A glutamate sits on a helix of the Asp/Glu/hydantoin racemase from Marasmiaceae, presenting a negative charge beside a patch of leucine, isoleucine and proline side chains. This surface is our target site, and the binder is a nanobody. Nothing here has been measured: every structure and every effect on binding is computed.

The target sequence: MSTIHILIINPNTTQSMTESLKSSISVPSDVTVDYFTAPQSEGGIASINSPSDAHLSATHCLPHLLPLLDEDKYDGFLVACYSEHPLVGILATEIQAKKRKKRAHVIGIFEASVLTALGLLSSYPPSLKAKWGIVSTGKIWEEALSTGVTNFLGTQTSPTTFAGVETTGLFRG

The starting nanobody: EVQLVESGGGLVQAGESLRLSCAASGSTSSILESGWYRQPPGKQREGVAAIYGDTQTFYAESVKGRFAISKANAKNTVYLQMNSLRPEDTAVYYCKVIIGRKVYWGQGTQVTVSS

Residues are numbered sequentially along each chain, with no antibody scheme. The glutamate is target E94, and at the start it meets binder L32 and Y52. The nanobody's CDR2 also covers target H55, P86 and I90, while CDR3 lies along the target from T59 to D70. Every mutation is made in the binder, on the running best, which is initially the starting design.

Binding after R101K is predicted to be far weaker. In CDR3, the arginine rests against target L66 and forms a salt bridge with D70, despite the nearby positive charge of K98. The lysine variant cannot be placed reliably on the target. Since the charge is retained, arginine's reach or its broad guanidinium group may be what matters.

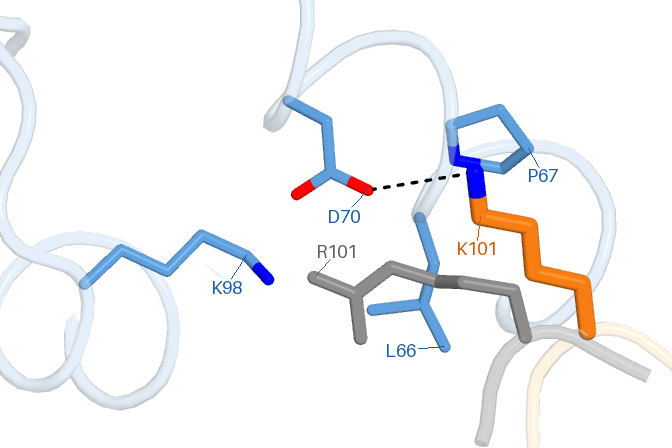
R101K near target L66, D70 and K98, with the old side chain gray, the new one orange and target residues blue. The close-ups each come from a single predicted structure, whose polar contacts are dashed; a bond that most other predictions lack is treated as absent in the text.

Engineered into the running best, the E33T mutation greatly loosens predicted binding. This CDR1 glutamate lies against target T59 and L62, and with threonine no dependable complex emerges. A short side chain branched at its beta carbon may fail to span the gap.

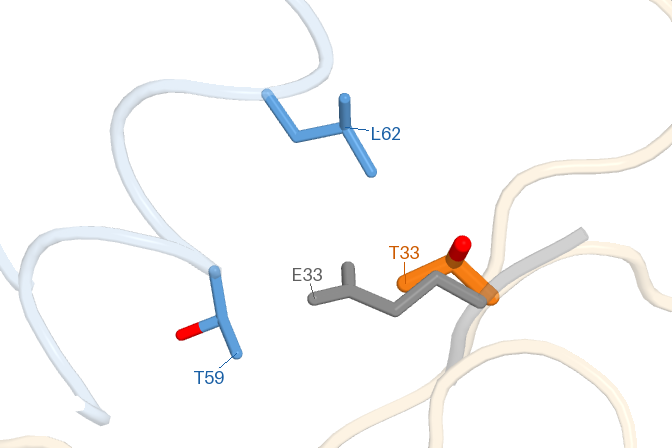
E33T, laid onto the earlier design's pose, with target T59 and L62.

For the K102R variant, computed affinity falls sharply. The CDR3 lysine has no lasting contact with the target, yet arginine leaves the binding geometry uncertain. The contacts do not explain this result.

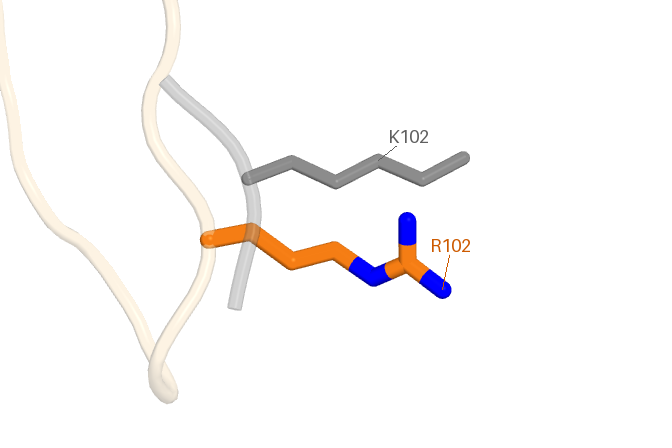
K102R, with no target residue close enough to draw.

Binding after Y52F is expected to be much weaker. This CDR2 tyrosine nestles against target L62, I90 and E94, and hydrogen-bonds to E94. Phenylalanine lacks only the hydroxyl, yet the variant finds no convincing placement, which suggests that the hydrogen bond helps anchor the nanobody.

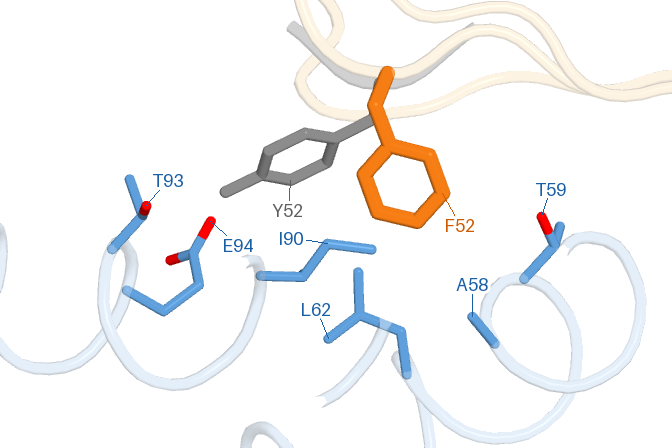
Y52F among target L62, I90 and E94.

Introduced into the running best, F58Y severely loosens modelled binding. The CDR2 phenylalanine fits among target H55, T59, P86 and I90, whereas the tyrosine variant has no well-defined fit. An added hydroxyl may crowd this pocket or be buried without a partner.

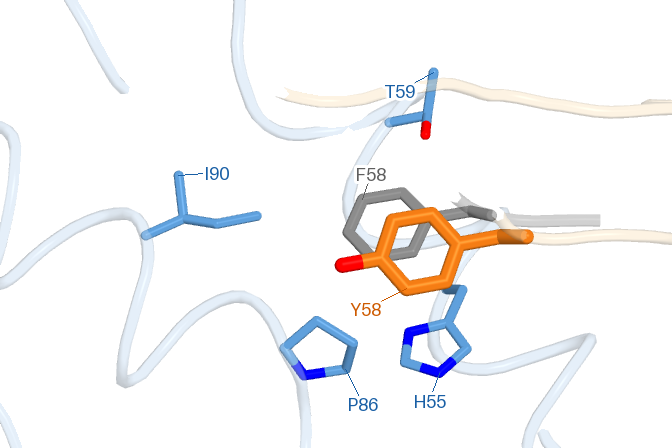
F58Y with target H55, T59, P86 and I90.

For the L32G variant, predicted affinity falls steeply. The CDR1 leucine leans on target E94, and with glycine the complex becomes uncertain. Removing a side chain both takes away contact surface and frees the backbone, and either could be costly here.

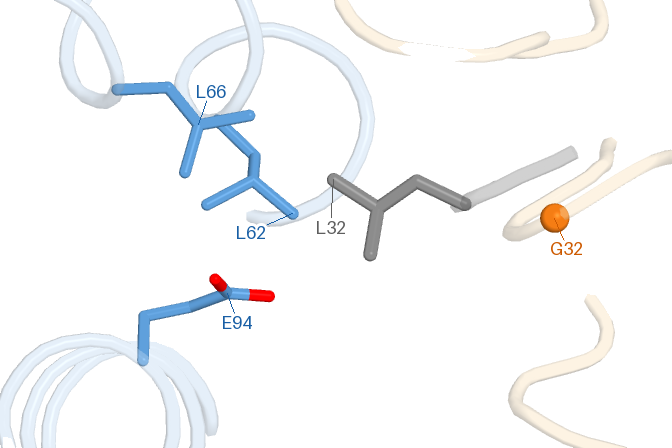
L32G beside target L62, L66 and E94.

Binding after F58L is computed to be far weaker. Leucine is still hydrophobic, but it lacks the flat ring that meets target H55, T59, P86 and I90, and no trustworthy arrangement results. Taken with F58Y, this points to a pocket suited to an unsubstituted aromatic ring.

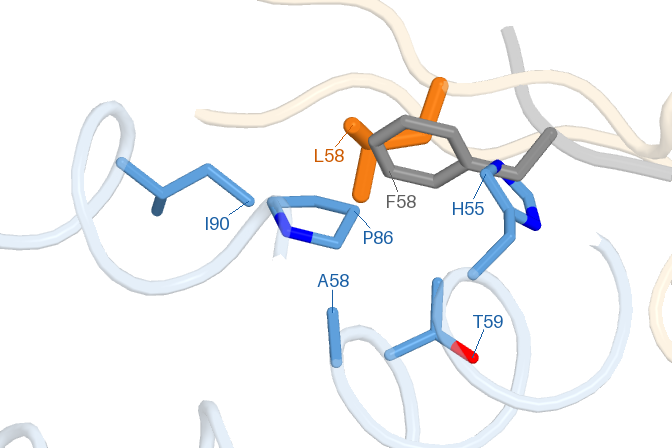
F58L with target H55, T59, P86 and I90.

Engineered into the running best, still the starting design, I98L tightens predicted binding. Both isomers touch target L62 and P63 from CDR3, so the partners are unchanged. Moving the branch point outward may let the side chain fit this nonpolar surface more comfortably. I98L is carried forward.

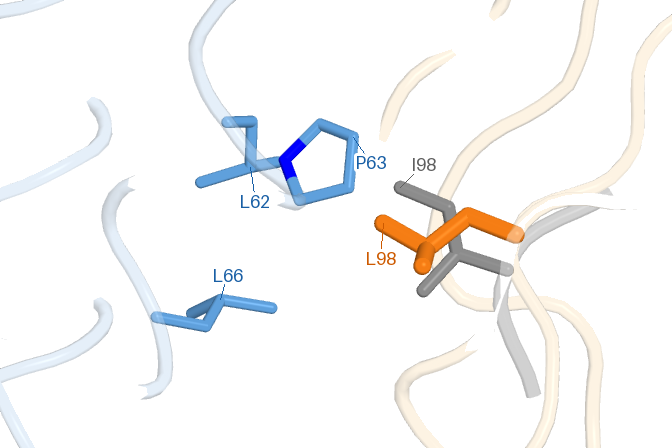
I98L against target L62, P63 and L66.

For the T28I variant, expected affinity rises. Neither residue at this CDR1 position engages the target steadily, and binder K96 loses its hydrogen bond to the backbone of target T59. The contacts leave the gain unexplained. T28I joins I98L in the running best.

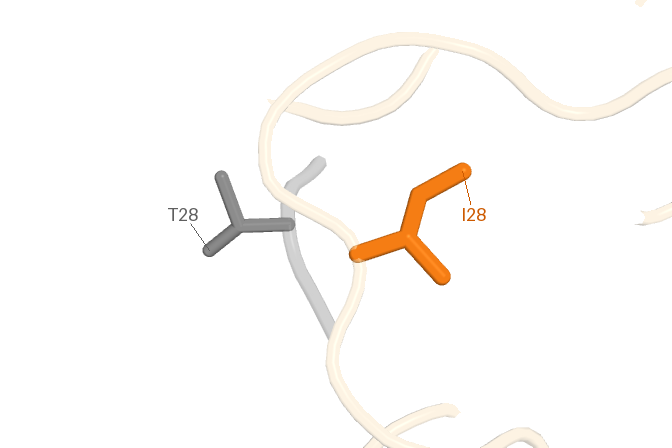
T28I, with no target residue within drawing distance.

Binding after G53R is predicted to be stronger. Glycine makes no persistent contact, whereas arginine reaches from CDR2 to form a salt bridge with target E94. That charge pairing probably accounts for the gain, even though binder F58 loses touch with target T59. G53R is kept as well.

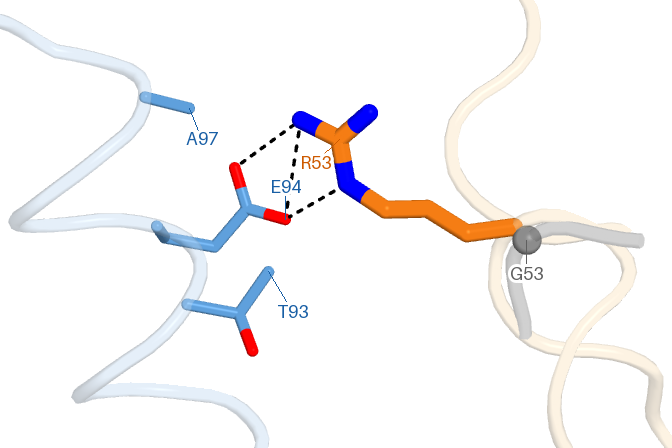
G53R near target T93, E94 and A97.

Built into this running best, L98Y loosens computed binding. The leucine by now contacts target L62, P63 and L66, and tyrosine gives up L62. Binder E33 shifts from target T59 to L62, while binder F58 regains T59. The larger ring seems to fit this surface less well than leucine.

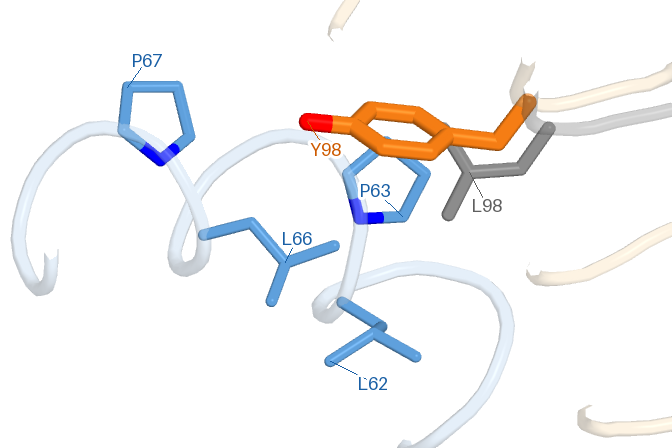
L98Y with target L62, P63, L66 and P67.

For the L32T variant, modelled affinity stays about level. Leucine presses on target L66 and E94, while threonine only grazes L62 and E94. Close packing here thus appears dispensable. Glycine may have suffered from its flexibility instead, although it was tried in a different background. The running best keeps leucine.

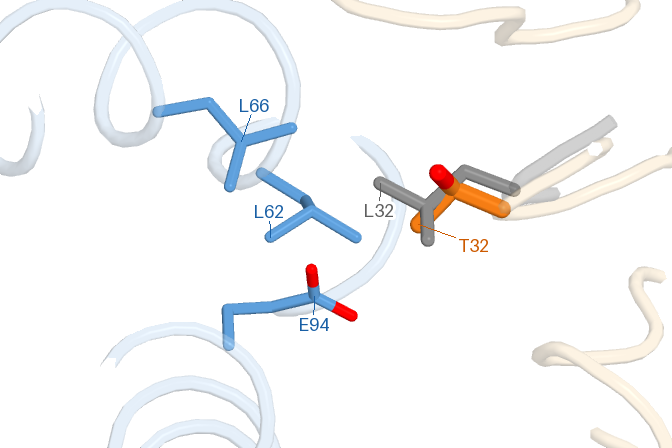
L32T beside target L62, L66 and E94.

Binding after V103G is expected to be weaker. The CDR3 valine's contact with target P63 disappears, as does a backbone hydrogen bond that the running best makes between binder R45 and target G43. Valine probably helps by covering the proline ring, and it may also steady the loop.

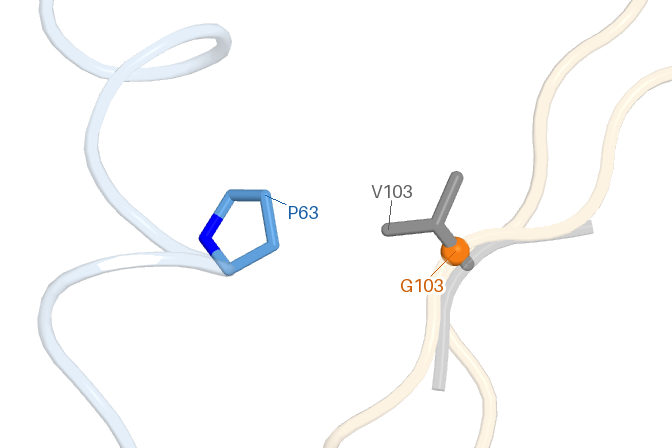
V103G next to target P63.

Engineered into the running best, E33L roughly preserves predicted binding. The glutamate now both touches and hydrogen-bonds to target T59. Leucine keeps only the packing, and binder F58 regains its own contact with T59. Set beside E33T, this suggests that reach and shape count for more than charge, though the backgrounds differ. Glutamate stays.

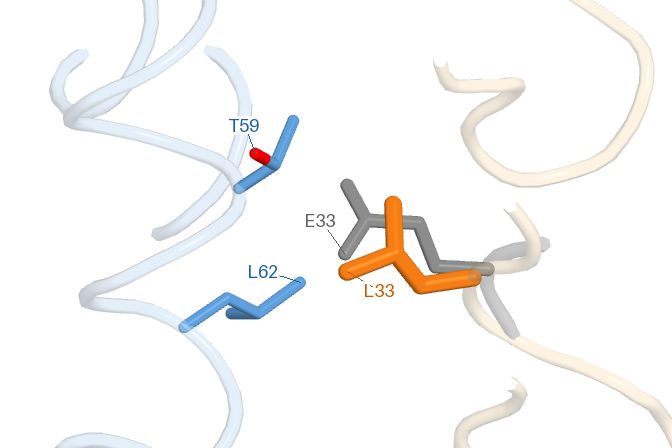
E33L with target T59 and L62.

For the A50D variant, computed affinity falls. Like the CDR2 alanine, aspartate sits against target T59, and it adds a hydrogen bond. Binder F58 picks up target T59, and binder R101 gains target P67 and escapes K98, but binder R45 loses its backbone bond to target G43. Stripping water from a carboxylate may cost more than the new bond repays.

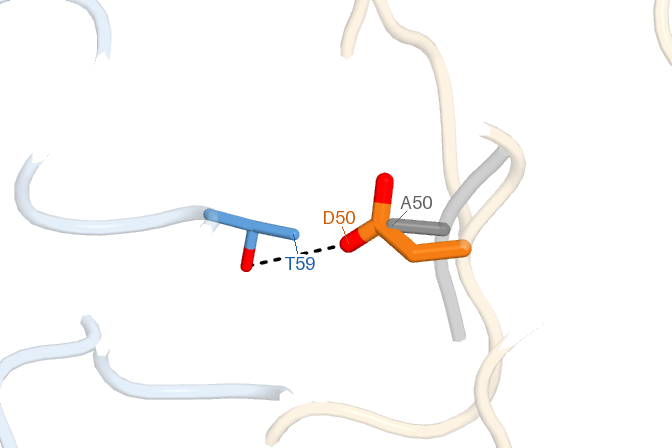
A50D next to target T59.

Binding after Y52H is predicted to be far weaker. Histidine keeps the hydrogen bond to target E94 and the contact with I90, but no longer packs against L62 or E94. Binder R45 and R101 change as they do with A50D, and binder E61 settles against target S52. With Y52F in mind, we can infer that this position needs both tyrosine's large ring and its hydrogen bond.

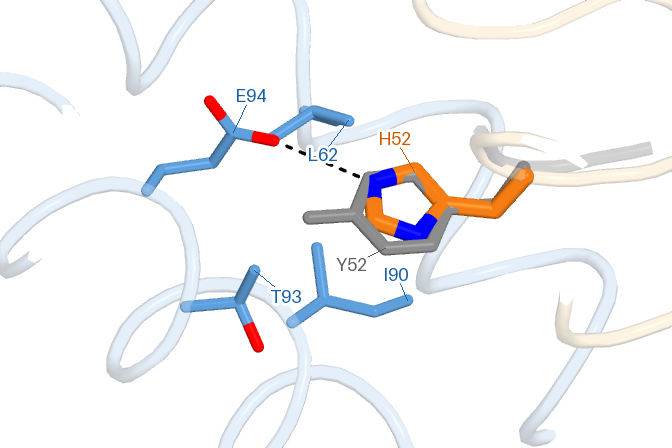
Y52H among target L62, I90, T93 and E94.

Placed in the running best, Q56F loosens modelled binding. The CDR2 glutamine just brushes target P86 and I90, and phenylalanine makes no stable contact at all. The ring may simply be left facing solvent, where a polar side chain is more at home.

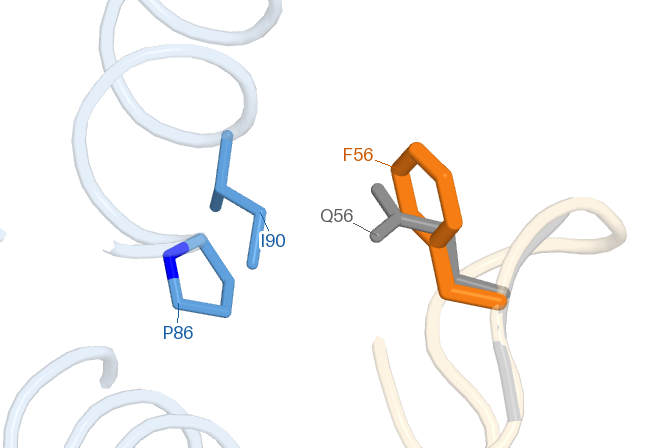
Q56F near target P86 and I90.

The best design overall combines T28I, G53R and I98L. It is predicted to bind far better than the start, with moderate confidence in the modelled interface.

Its sequence: EVQLVESGGGLVQAGESLRLSCAASGSISSILESGWYRQPPGKQREGVAAIYRDTQTFYAESVKGRFAISKANAKNTVYLQMNSLRPEDTAVYYCKVLIGRKVYWGQGTQVTVSS

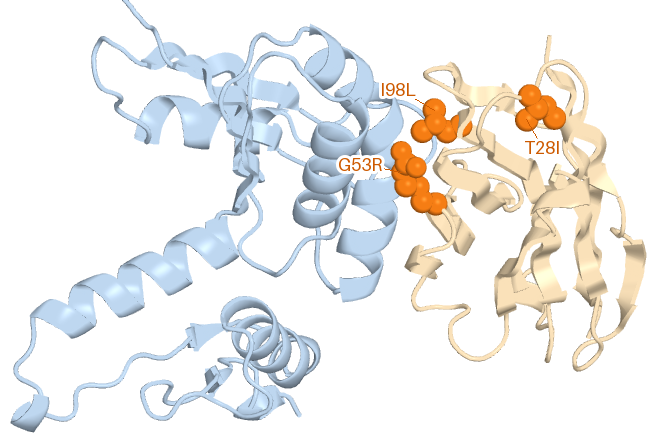
The whole final complex, with the target pale blue, the binder pale orange and the side chains changed by T28I, G53R and I98L as orange spheres.

What does this target want from a binder? Around target E94, the predictions favor a tyrosine at binder position 52, supplying packing and a hydrogen bond together, and an arginine at 53 for a salt bridge. They favor phenylalanine at binder 58 against target H55, P86 and I90. In CDR3, leucine at 98 and valine at 103 cover the nonpolar stretch around target P63, and arginine at binder 101 pairs with target D70. Isoleucine at binder 28 is also preferred, for no evident structural reason.

There is some latitude in the improved binder, which accepts threonine at 32 or leucine at 33. The predictions argue against glycine at binder 32 or 103, threonine at 33, aspartate in place of the small alanine at 50, and a bulky ring at 56 or 98. They also warn against assuming that similar side chains are interchangeable: Y52F, F58Y, R101K and K102R all look conservative, and each sharply lowers the predicted affinity of the starting design.